# Mutations in a minibinder against a fimbrial-type adhesion domain

The target is a fimbrial-type adhesion domain-containing protein.

Target sequence: MKKIALISAILSLSVFQAANAADGVISFTGSITGTACVVDTSAIAQPVNLGTVATTAFSGGSGATAAAKRFNIVLKSCPASISNASIRFDGITDTINPSILALSNGQTASNVGVAIYEQDNSTLIPVGSASSSVALEEDVDNTLTYFAKYMATGAVGAGTANSSTAFTVIYQ

Starting binder sequence: GLYLFYADVDLDENDNVVSIGGLKLKKPLPKDVNERLKKAYKEAKKKGKKLIVAKDEKSAKKFSKDYPGYYVFSLIKDDDD

Structure prediction before any mutation:
């Protein structure tokens, strides 16, 4: 794996070789039961409409946000063996601010990306990092709440501003 | 706007898809979808790419532009125009 920066000088010196890994891949195998909440496949895609905002909404320049939109990820039928969950949001990051999502290819707005925030609407969740952990209750719908916002990376230019992210639920 | 999608899948010992994006399926996928998704997962792993699950082929084309380092699977295959 080229992305393992630790291998640049010490590839053969992996102290905690898992033994069964080959070619620098560490594999974990096993069986997990009762360790995941449930999803209905009919709800696989959930668009978040940030709407249209004027470029003047980004007063203050880089880091200014606009169009905060709450969205939820609902975890159903969580087993008692899971006490907490967090979300990791992945995607192509903005070249100026790697903590936020770049706009999708072909979008025409400039110097703006999409930031994802915790339910406090104030704490940024960096792309590629796990959100704050949320305690889960057995046998109820557990709602994880986040906010998406446009965020300026400079003087915002008008245009289309769609983005996308893939998410993974992480249990603890 | 922001489009949300599920990252990756998990397989059980019998190569059935049991979770999408860390969420366990409420009911088994249709057999043909399960076989196609299983093949997509194995191809993504063979190519060293992470998987993204999209609703349909039009969405999958959009995501392939946004996620060039990912293998994008479409749940609904559009074989007809």
């Amino acid at each position: 794996m080229k992305k393992i920066a630790l291998i640049s000088a010490i590839l053969s010196l992996s102290v905690f070789q898992a033994a069964n890994a080959a070619d620098g891949v560490i594999s974990f195998t096993g069986s997990i039961t009762g360790t995941a909440c449930v999803v209905d496949t009919s709800a696989i895609a959930q668009p978040v409409n940030l709407g249209t905002v004027a470029t003047t909404a980004f007063s203050g320049g880089s880091g200014a946000t606009a169009a905060a939109k709450r969205f939820n990820i609902v975890l159903k039928s969580c087993p008692a063996s899971i006490s907490n969950a967090s979300i990791r949001f992945d995607g192509i990051t903005d070249t100026i601010n790697p903590s936020i999502l770049a706009l999708s290819n072909g979008q025409t707005a400039s110097n703006v990306g999409v930031a994802i925030y915790e339910q406090d609407n104030s704490t940024l969740i960096p792309v590629g990092s796990a959100s704050s952990s949320v305690a889960l209750e057995e046998d109820v719908d557990n709602t994880l709440t986040y906010f998406a916002k446009y965020m300026a990376t400079g003087a915002v230019g008008a245009g289309t501003a769609n983005s996308s992210t893939a998410f993974t639920v992480i249990y603890q | 706007g922001l489009y949300l999608f599920y990252a990756d899948v998990d397989l059980d010992e019998n190569d059935n898809v049991v979770s999408i994006g860390g969420l366990k399926l409420k009911k088994p996928l249709p057999k043909d979808v399960n076989e196609r998704l299983k093949k997509a997962y194995k191809e993504a792993k063979k190519k060293g790419k992470k998987l993204i699950v999209a609703k349909d082929e039009k969405s999958a084309k959009k995501f392939s532009k946004d996620y060039p380092g990912y293998y994008v699977f479409s749940l609904i295959k559009d074989d007809d125009d």

All structures and binding outcomes described here are computed predictions, and none has been measured.

## Gly1 to Phe, Leu23 to Tyr and Tyr67 to Arg

If these three mutations were made in the starting binder, which serves as the baseline, binding would probably be severely compromised. Binder Gly1 hydrogen-bonds to target Asn162 and Ser163, binder Leu23 rests against target Cys37, Val39 and Val169, and binder Tyr67 hydrogen-bonds to the target backbone from Ser164 to Ala166. Added bulk or charge may disturb these contacts, but the variant cannot be placed reliably and is dropped.

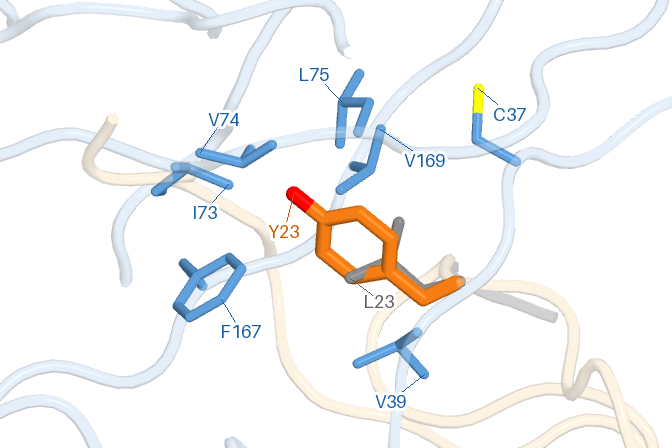
Leu23 to Tyr overlaid on the baseline pose near target Cys37, Val39 and Val169, with the old side chain gray, the new one orange and target residues blue. Throughout, dashed lines are the polar contacts of just the one model drawn; the text follows the consensus of the predictions, so the two can differ.

## Phe5 to Met, Ala7 to Pro and Asp66 to Ser

When introduced into the binder, these mutations impair predicted binding. Binder Phe5 and Ala7, in the first strand, pair with the target backbone around Phe167, while binder Asp66 hydrogen-bonds to target Ser104 and Asn105. Proline lacks an amide hydrogen and could interrupt the strand pairing, although no dependable structure shows this. The baseline stands.

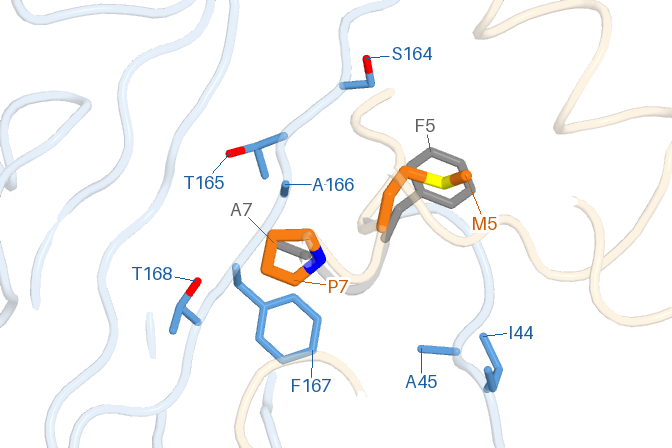
Phe5 to Met and Ala7 to Pro, with target Ser164 through Thr168.

## Tyr6 to Trp and Leu25 to Tyr

Benchmarked against the baseline, this variant ranks lower for predicted binding and is not kept. Binder Tyr6 lies on a hydrophobic patch formed by target Val39, Ile44 and Phe167, whereas binder Leu25 only grazes the target. The larger indole may fit the patch poorly, but the new arrangement is uncertain and either mutation could be responsible.

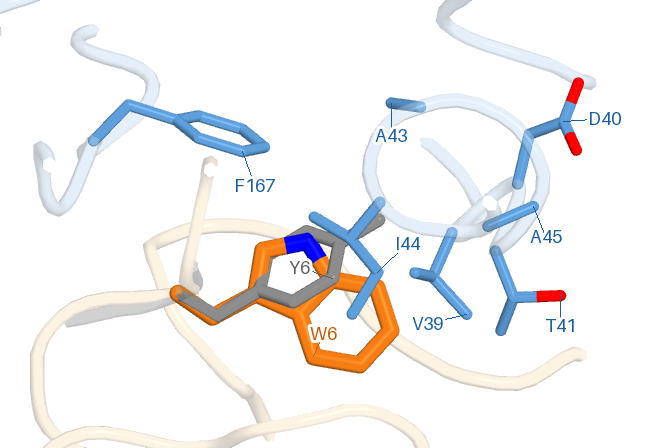
Tyr6 to Trp, with target Val39, Ile44 and Phe167.

## Phe5 to Tyr, Leu23 to Glu and Leu25 to Lys

Against the target, this combination makes for a much worse predicted binder and is discarded. Two leucines in the binder's fourth strand become charged, and the Phe5 ring, which lay against target Ser164, gains a hydroxyl. Burying glutamate beside target Val39 and Val169 would plausibly be costly, though no trustworthy pose is available to check.

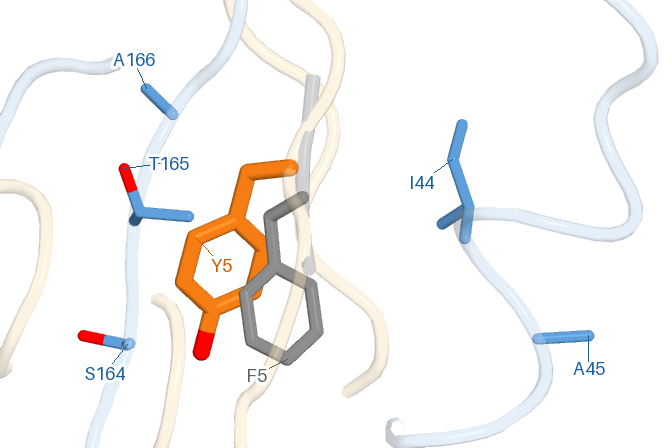
Phe5 to Tyr, with target Ser164, Thr165 and Ala166.

## Tyr6 to Phe, Asp66 to Ser and Leu75 to Pro

Judged against the baseline, this variant's predicted hold on the target is looser. Phenylalanine preserves the ring at binder position 6, but serine shortens the side chain that reached target Ser104, and proline replaces a binder loop leucine that touched target Ile44. With the bound geometry unresolved, the loss cannot be assigned to the missing tyrosine hydroxyl. The baseline is unchanged.

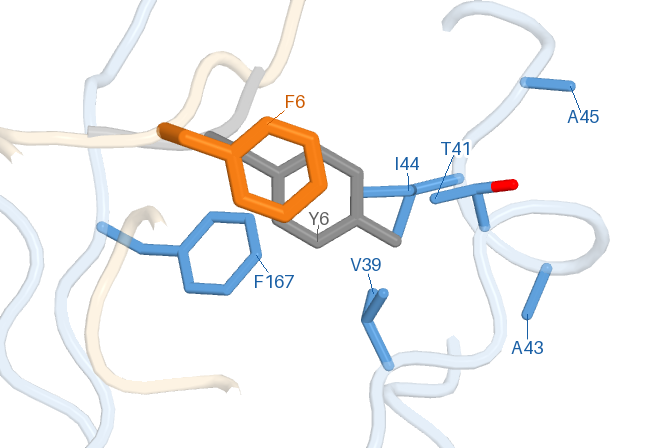
Tyr6 to Phe, with target Val39, Ile44 and Phe167.

## Gly1 to Glu, Tyr6 to Pro and Leu23 to Glu

If these mutations were made, binding would probably be greatly weakened. Binder Tyr6 and Leu23 both cover target Val39, so the variant removes hydrophobic side chains from two strands at once while adding an acid at the first residue. Proline may also distort the first strand. No reliable complex emerges, and the variant is set aside.

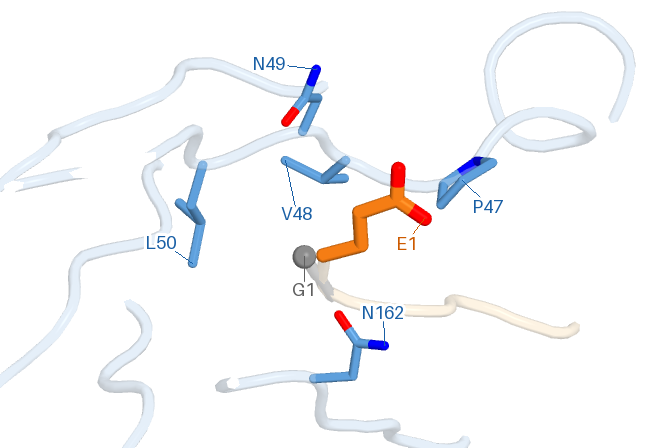
Gly1 to Glu, with target Pro47 through Leu50 and Asn162.

## Glu13 to Lys, Gly22 to Met and Pro68 to Phe

When introduced together, these loop mutations sharply impair predicted binding, and none is retained. Binder Glu13 hardly reaches the target, binder Pro68 leans on target Ile92, and the backbone of binder Gly22 hydrogen-bonds to target Tyr171. That close approach may depend on glycine's small size and flexibility, but the variant's own contacts remain undefined.

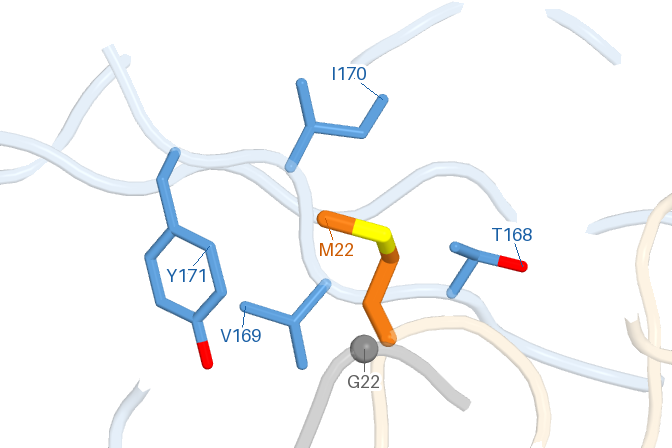
Gly22 to Met overlaid on the baseline pose, with target Thr168 through Tyr171.

## Leu2 to Trp, Tyr6 to Val and Lys62 to Gln

Compared with the baseline, this variant ranks far lower for predicted binding and is rejected. Binder Leu2 nestles among target Val114, Ile116 and Ser163 through Thr165, while binder Lys62 has no persistent contact. Tryptophan may overfill the leucine's site, and valine may cover less of the patch under binder Tyr6. Both are inferences, since the variant's placement is unsettled.

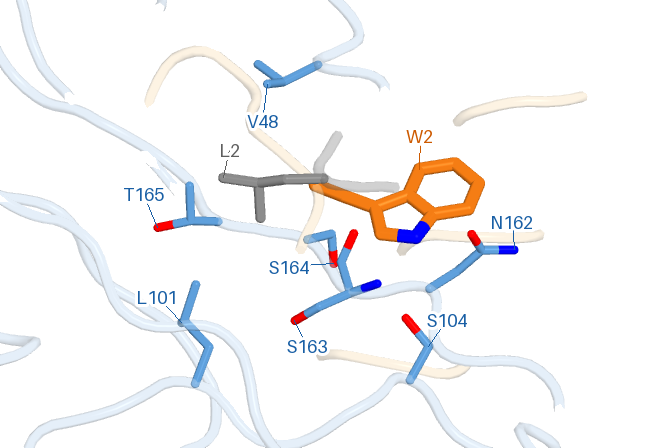
Leu2 to Trp overlaid on the baseline pose, with target Val48, Leu101 and Ser163 through Thr165.

## Leu2 to Arg and Leu25 to Phe

Against the target, Leu2 to Arg with Leu25 to Phe makes for a far worse predicted binder. Binder Leu25 is marginal to the interface, so suspicion falls on arginine, whose charge would be poorly accommodated by target Val114 and Ile116. The modelled complex is too uncertain to confirm this, and the baseline stays.

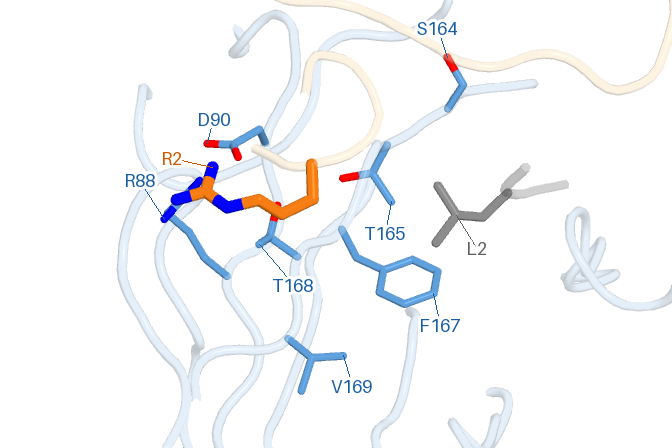
Leu2 to Arg overlaid on the baseline pose, with target Arg88, Asp90, Thr165 and Phe167.

## Tyr6 to Gln and Ala7 to Pro

Relative to the baseline, the predicted hold of the Tyr6 to Gln and Ala7 to Pro variant is much looser. Both original binder residues engage target Phe167, one through packing and the other through backbone pairing. A polar amide followed by proline could undermine both interactions, though no credible pose results. Neither mutation is kept.

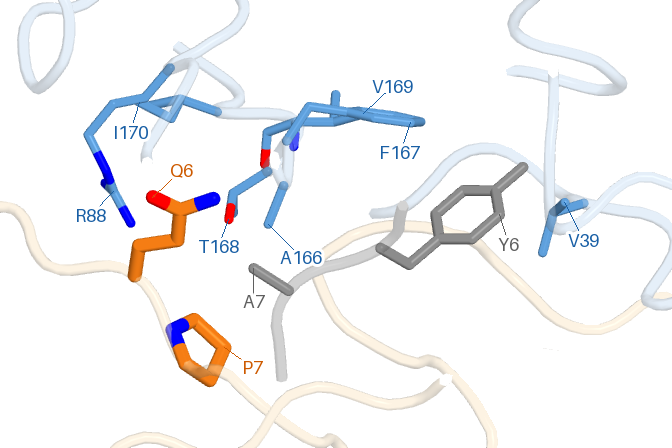
Tyr6 to Gln and Ala7 to Pro overlaid on the baseline pose, with target Val39 and Ala166 through Ile170.

## Leu2 to Ala and Asp66 to Met

If Leu2 to Ala and Asp66 to Met were made, binding would probably suffer heavily. Alanine is likely too short to reach target Val114 and Ile116, and methionine cannot reproduce aspartate's hydrogen bonds to target Ser104 and Asn105. The variant has no well-defined bound position, and the starting design remains the baseline.

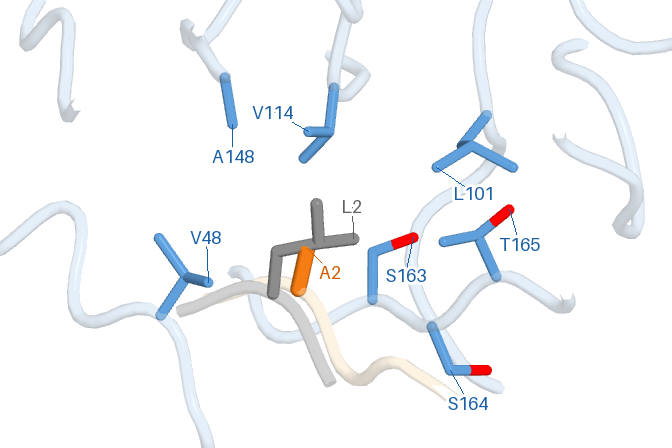
Leu2 to Ala, with target Val48, Leu101 and Val114.

## Val18 to Thr, Lys26 to Glu and Ser59 to Pro

When introduced into the binder, these mutations improve predicted binding, and all three enter the baseline. Binder positions 18 and 59 make no lasting target contact before or after. Binder Glu26 keeps the lysine's contact with target Val38 and backbone pairing with target Val39, but packing against target Asp40 gives way to a close approach of like charges.

These local contacts do not explain the gain. The binder does shift, bringing its Leu23 against target Leu75 while its Lys65 loses a backbone hydrogen bond to target Asn105, so better hydrophobic seating may contribute.

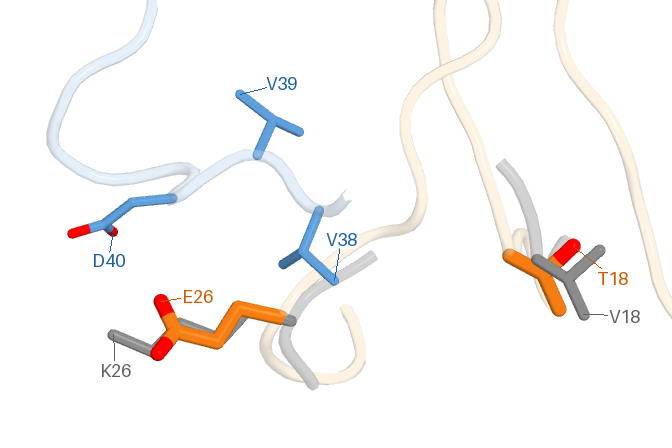
Lys26 to Glu and Val18 to Thr, with target Val38, Val39 and Asp40.

## Ala7 to Phe and Lys65 to Gln

Benchmarked against the new baseline, the Ala7 to Phe and Lys65 to Gln variant ranks lower for predicted binding and is dropped. Binder Phe7 retains the backbone pairing and the contact with target Ala166, and adds packing against target Phe167. In the binder's second helix, Gln65 loses the lysine's contact with target Asn105, although binder Lys62 gains a hydrogen bond to that residue's backbone. This mixture of gains and losses offers no clear cause.

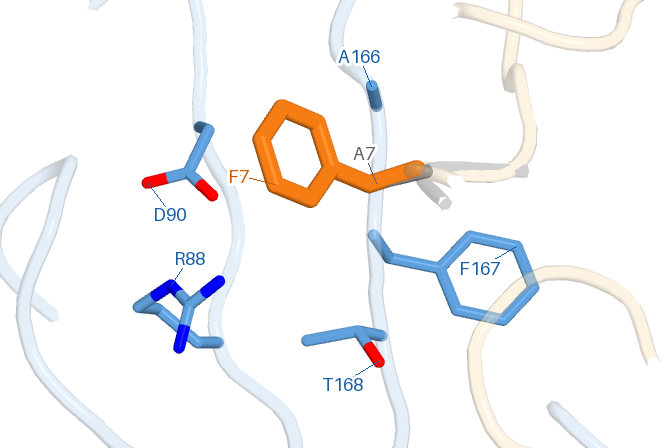
Ala7 to Phe, with target Arg88, Asp90, Ala166 and Phe167.

## Tyr6 to Lys, Ala7 to Pro and Asp66 to Ser

Against the target, this set makes for a much poorer predicted binder and is not adopted. Lysine brings charge to a position facing target Val39, Ile44 and Phe167, proline threatens the adjacent strand pairing, and serine may forfeit the hydrogen bonds that binder Asp66 now makes to target Ser104 and Ser164. Without a reliable structure, these explanations remain tentative.

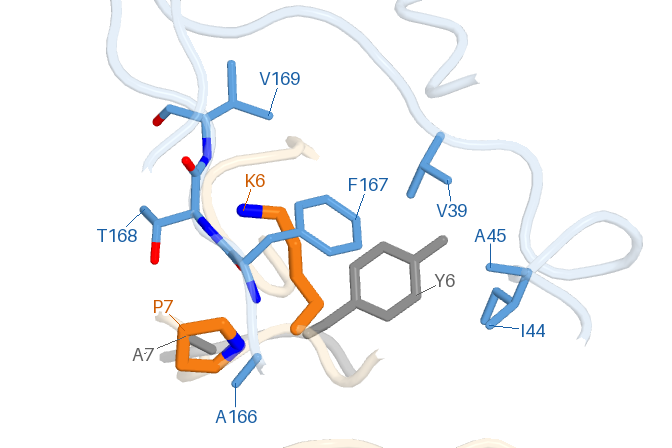
Tyr6 to Lys and Ala7 to Pro overlaid on the baseline pose, with target Val39, Ile44 and Phe167.

## Lys24 to Tyr and Lys62 to Met

Judged against the baseline, the Lys24 to Tyr and Lys62 to Met variant's predicted hold is far firmer, and both mutations are carried forward. Binder Tyr24 preserves backbone pairing with target Cys37 and Val39 and contact with target Val38. It also lies against target Thr35 and Ala36 and hydrogen-bonds to the backbone of target Gly34. A broad ring with a polar tip appears well suited to this loop.

Binder Met62 only brushes target Ser104, but binder Phe63 gains contact with target Ser163, and binder Glu26 with target Lys76. The tyrosine offers the more direct explanation, although no variant separates the two mutations.

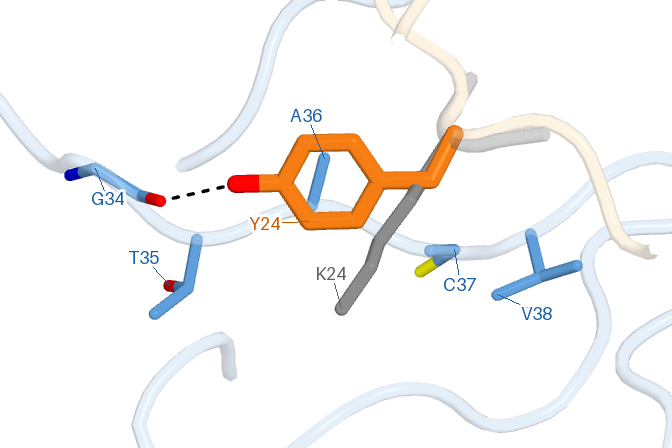
Lys24 to Tyr, with target Gly34 through Val38.

## Leu2 to Val, Glu26 to Met and Lys55 to Gln

If these mutations were made in the updated baseline, binding would probably be strongly compromised, so none is kept. Binder Val2 still pairs with target Val48 and touches target Val114 and Ser164, but no longer packs against target Ile116, Ser163 or Thr165. Binder Tyr3, Gly21 and Tyr24 also lose contacts with target Asn162, Thr168 and Val38, respectively.

Binder Met26 replaces the like-charge approach to target Asp40 with packing, and binder Gln55 gains contacts with target Thr41 and Ile44. Since those changes look favorable, an underfilled site at binder position 2 is the likeliest cause.

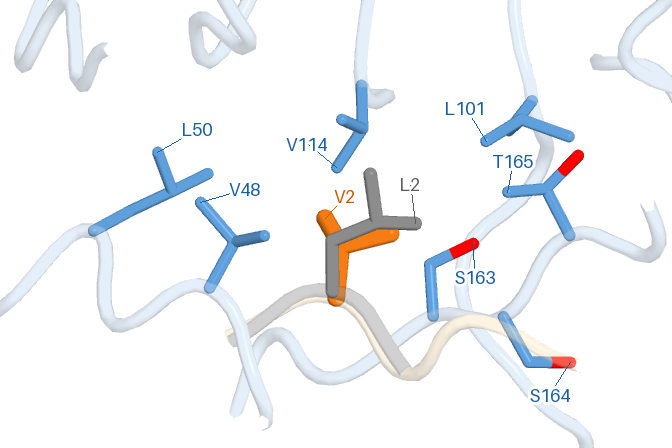
Leu2 to Val, with target Val48, Val114 and Ser163 through Thr165.

## The resulting design and what the predictions favor

The best design carries Val18 to Thr, Lys24 to Tyr, Lys26 to Glu, Ser59 to Pro and Lys62 to Met. It ranks far above the start for predicted binding, and its interface is modelled with confidence.

Final binder sequence: GLYLFYADVDLDENDNVTSIGGLYLEKPLPKDVNERLKKAYKEAKKKGKKLIVAKDEKPAKMFSKDYPGYYVFSLIKDDDD

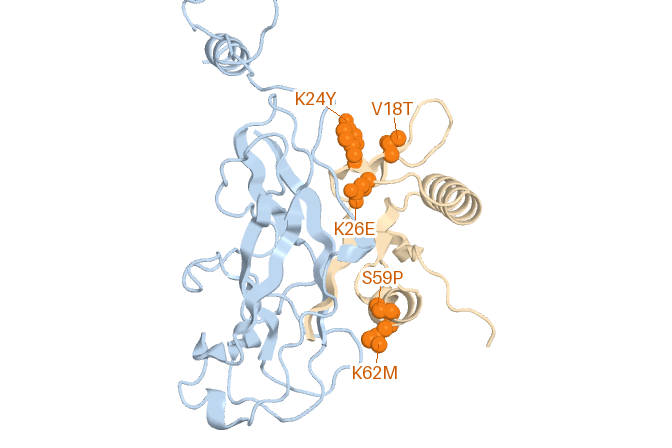
The final complex, with the target pale blue, the binder pale orange and side chains that differ from the start as orange spheres.

The predictions favor a binder that pairs its first strand with target Ser163 through Phe167 and its fourth strand with target Cys37 through Val39. Because every variant combines mutations, the preferences at single positions are inferred.

On the binder, position 2 appears to need leucine's size and hydrophobicity, since variants with larger, smaller or charged residues all fare much worse. Position 6 favors tyrosine, with other aromatics accompanying smaller losses than nonaromatic residues. Leucine suits position 23, against target Val39, Leu75 and Val169, and tyrosine suits position 24, along target Gly34 through Val38. Binder Gly21 and Gly22 supply backbone hydrogen bonds, Phe63 adds packing, and Asp66 and Tyr67 provide polar contacts.

The predictions disfavor proline in the binder's first strand, charge at its hydrophobic positions 2, 6 and 23, and possibly added bulk at positions 1, 7 and 22. They favor preserving this core while extending contact along its edge.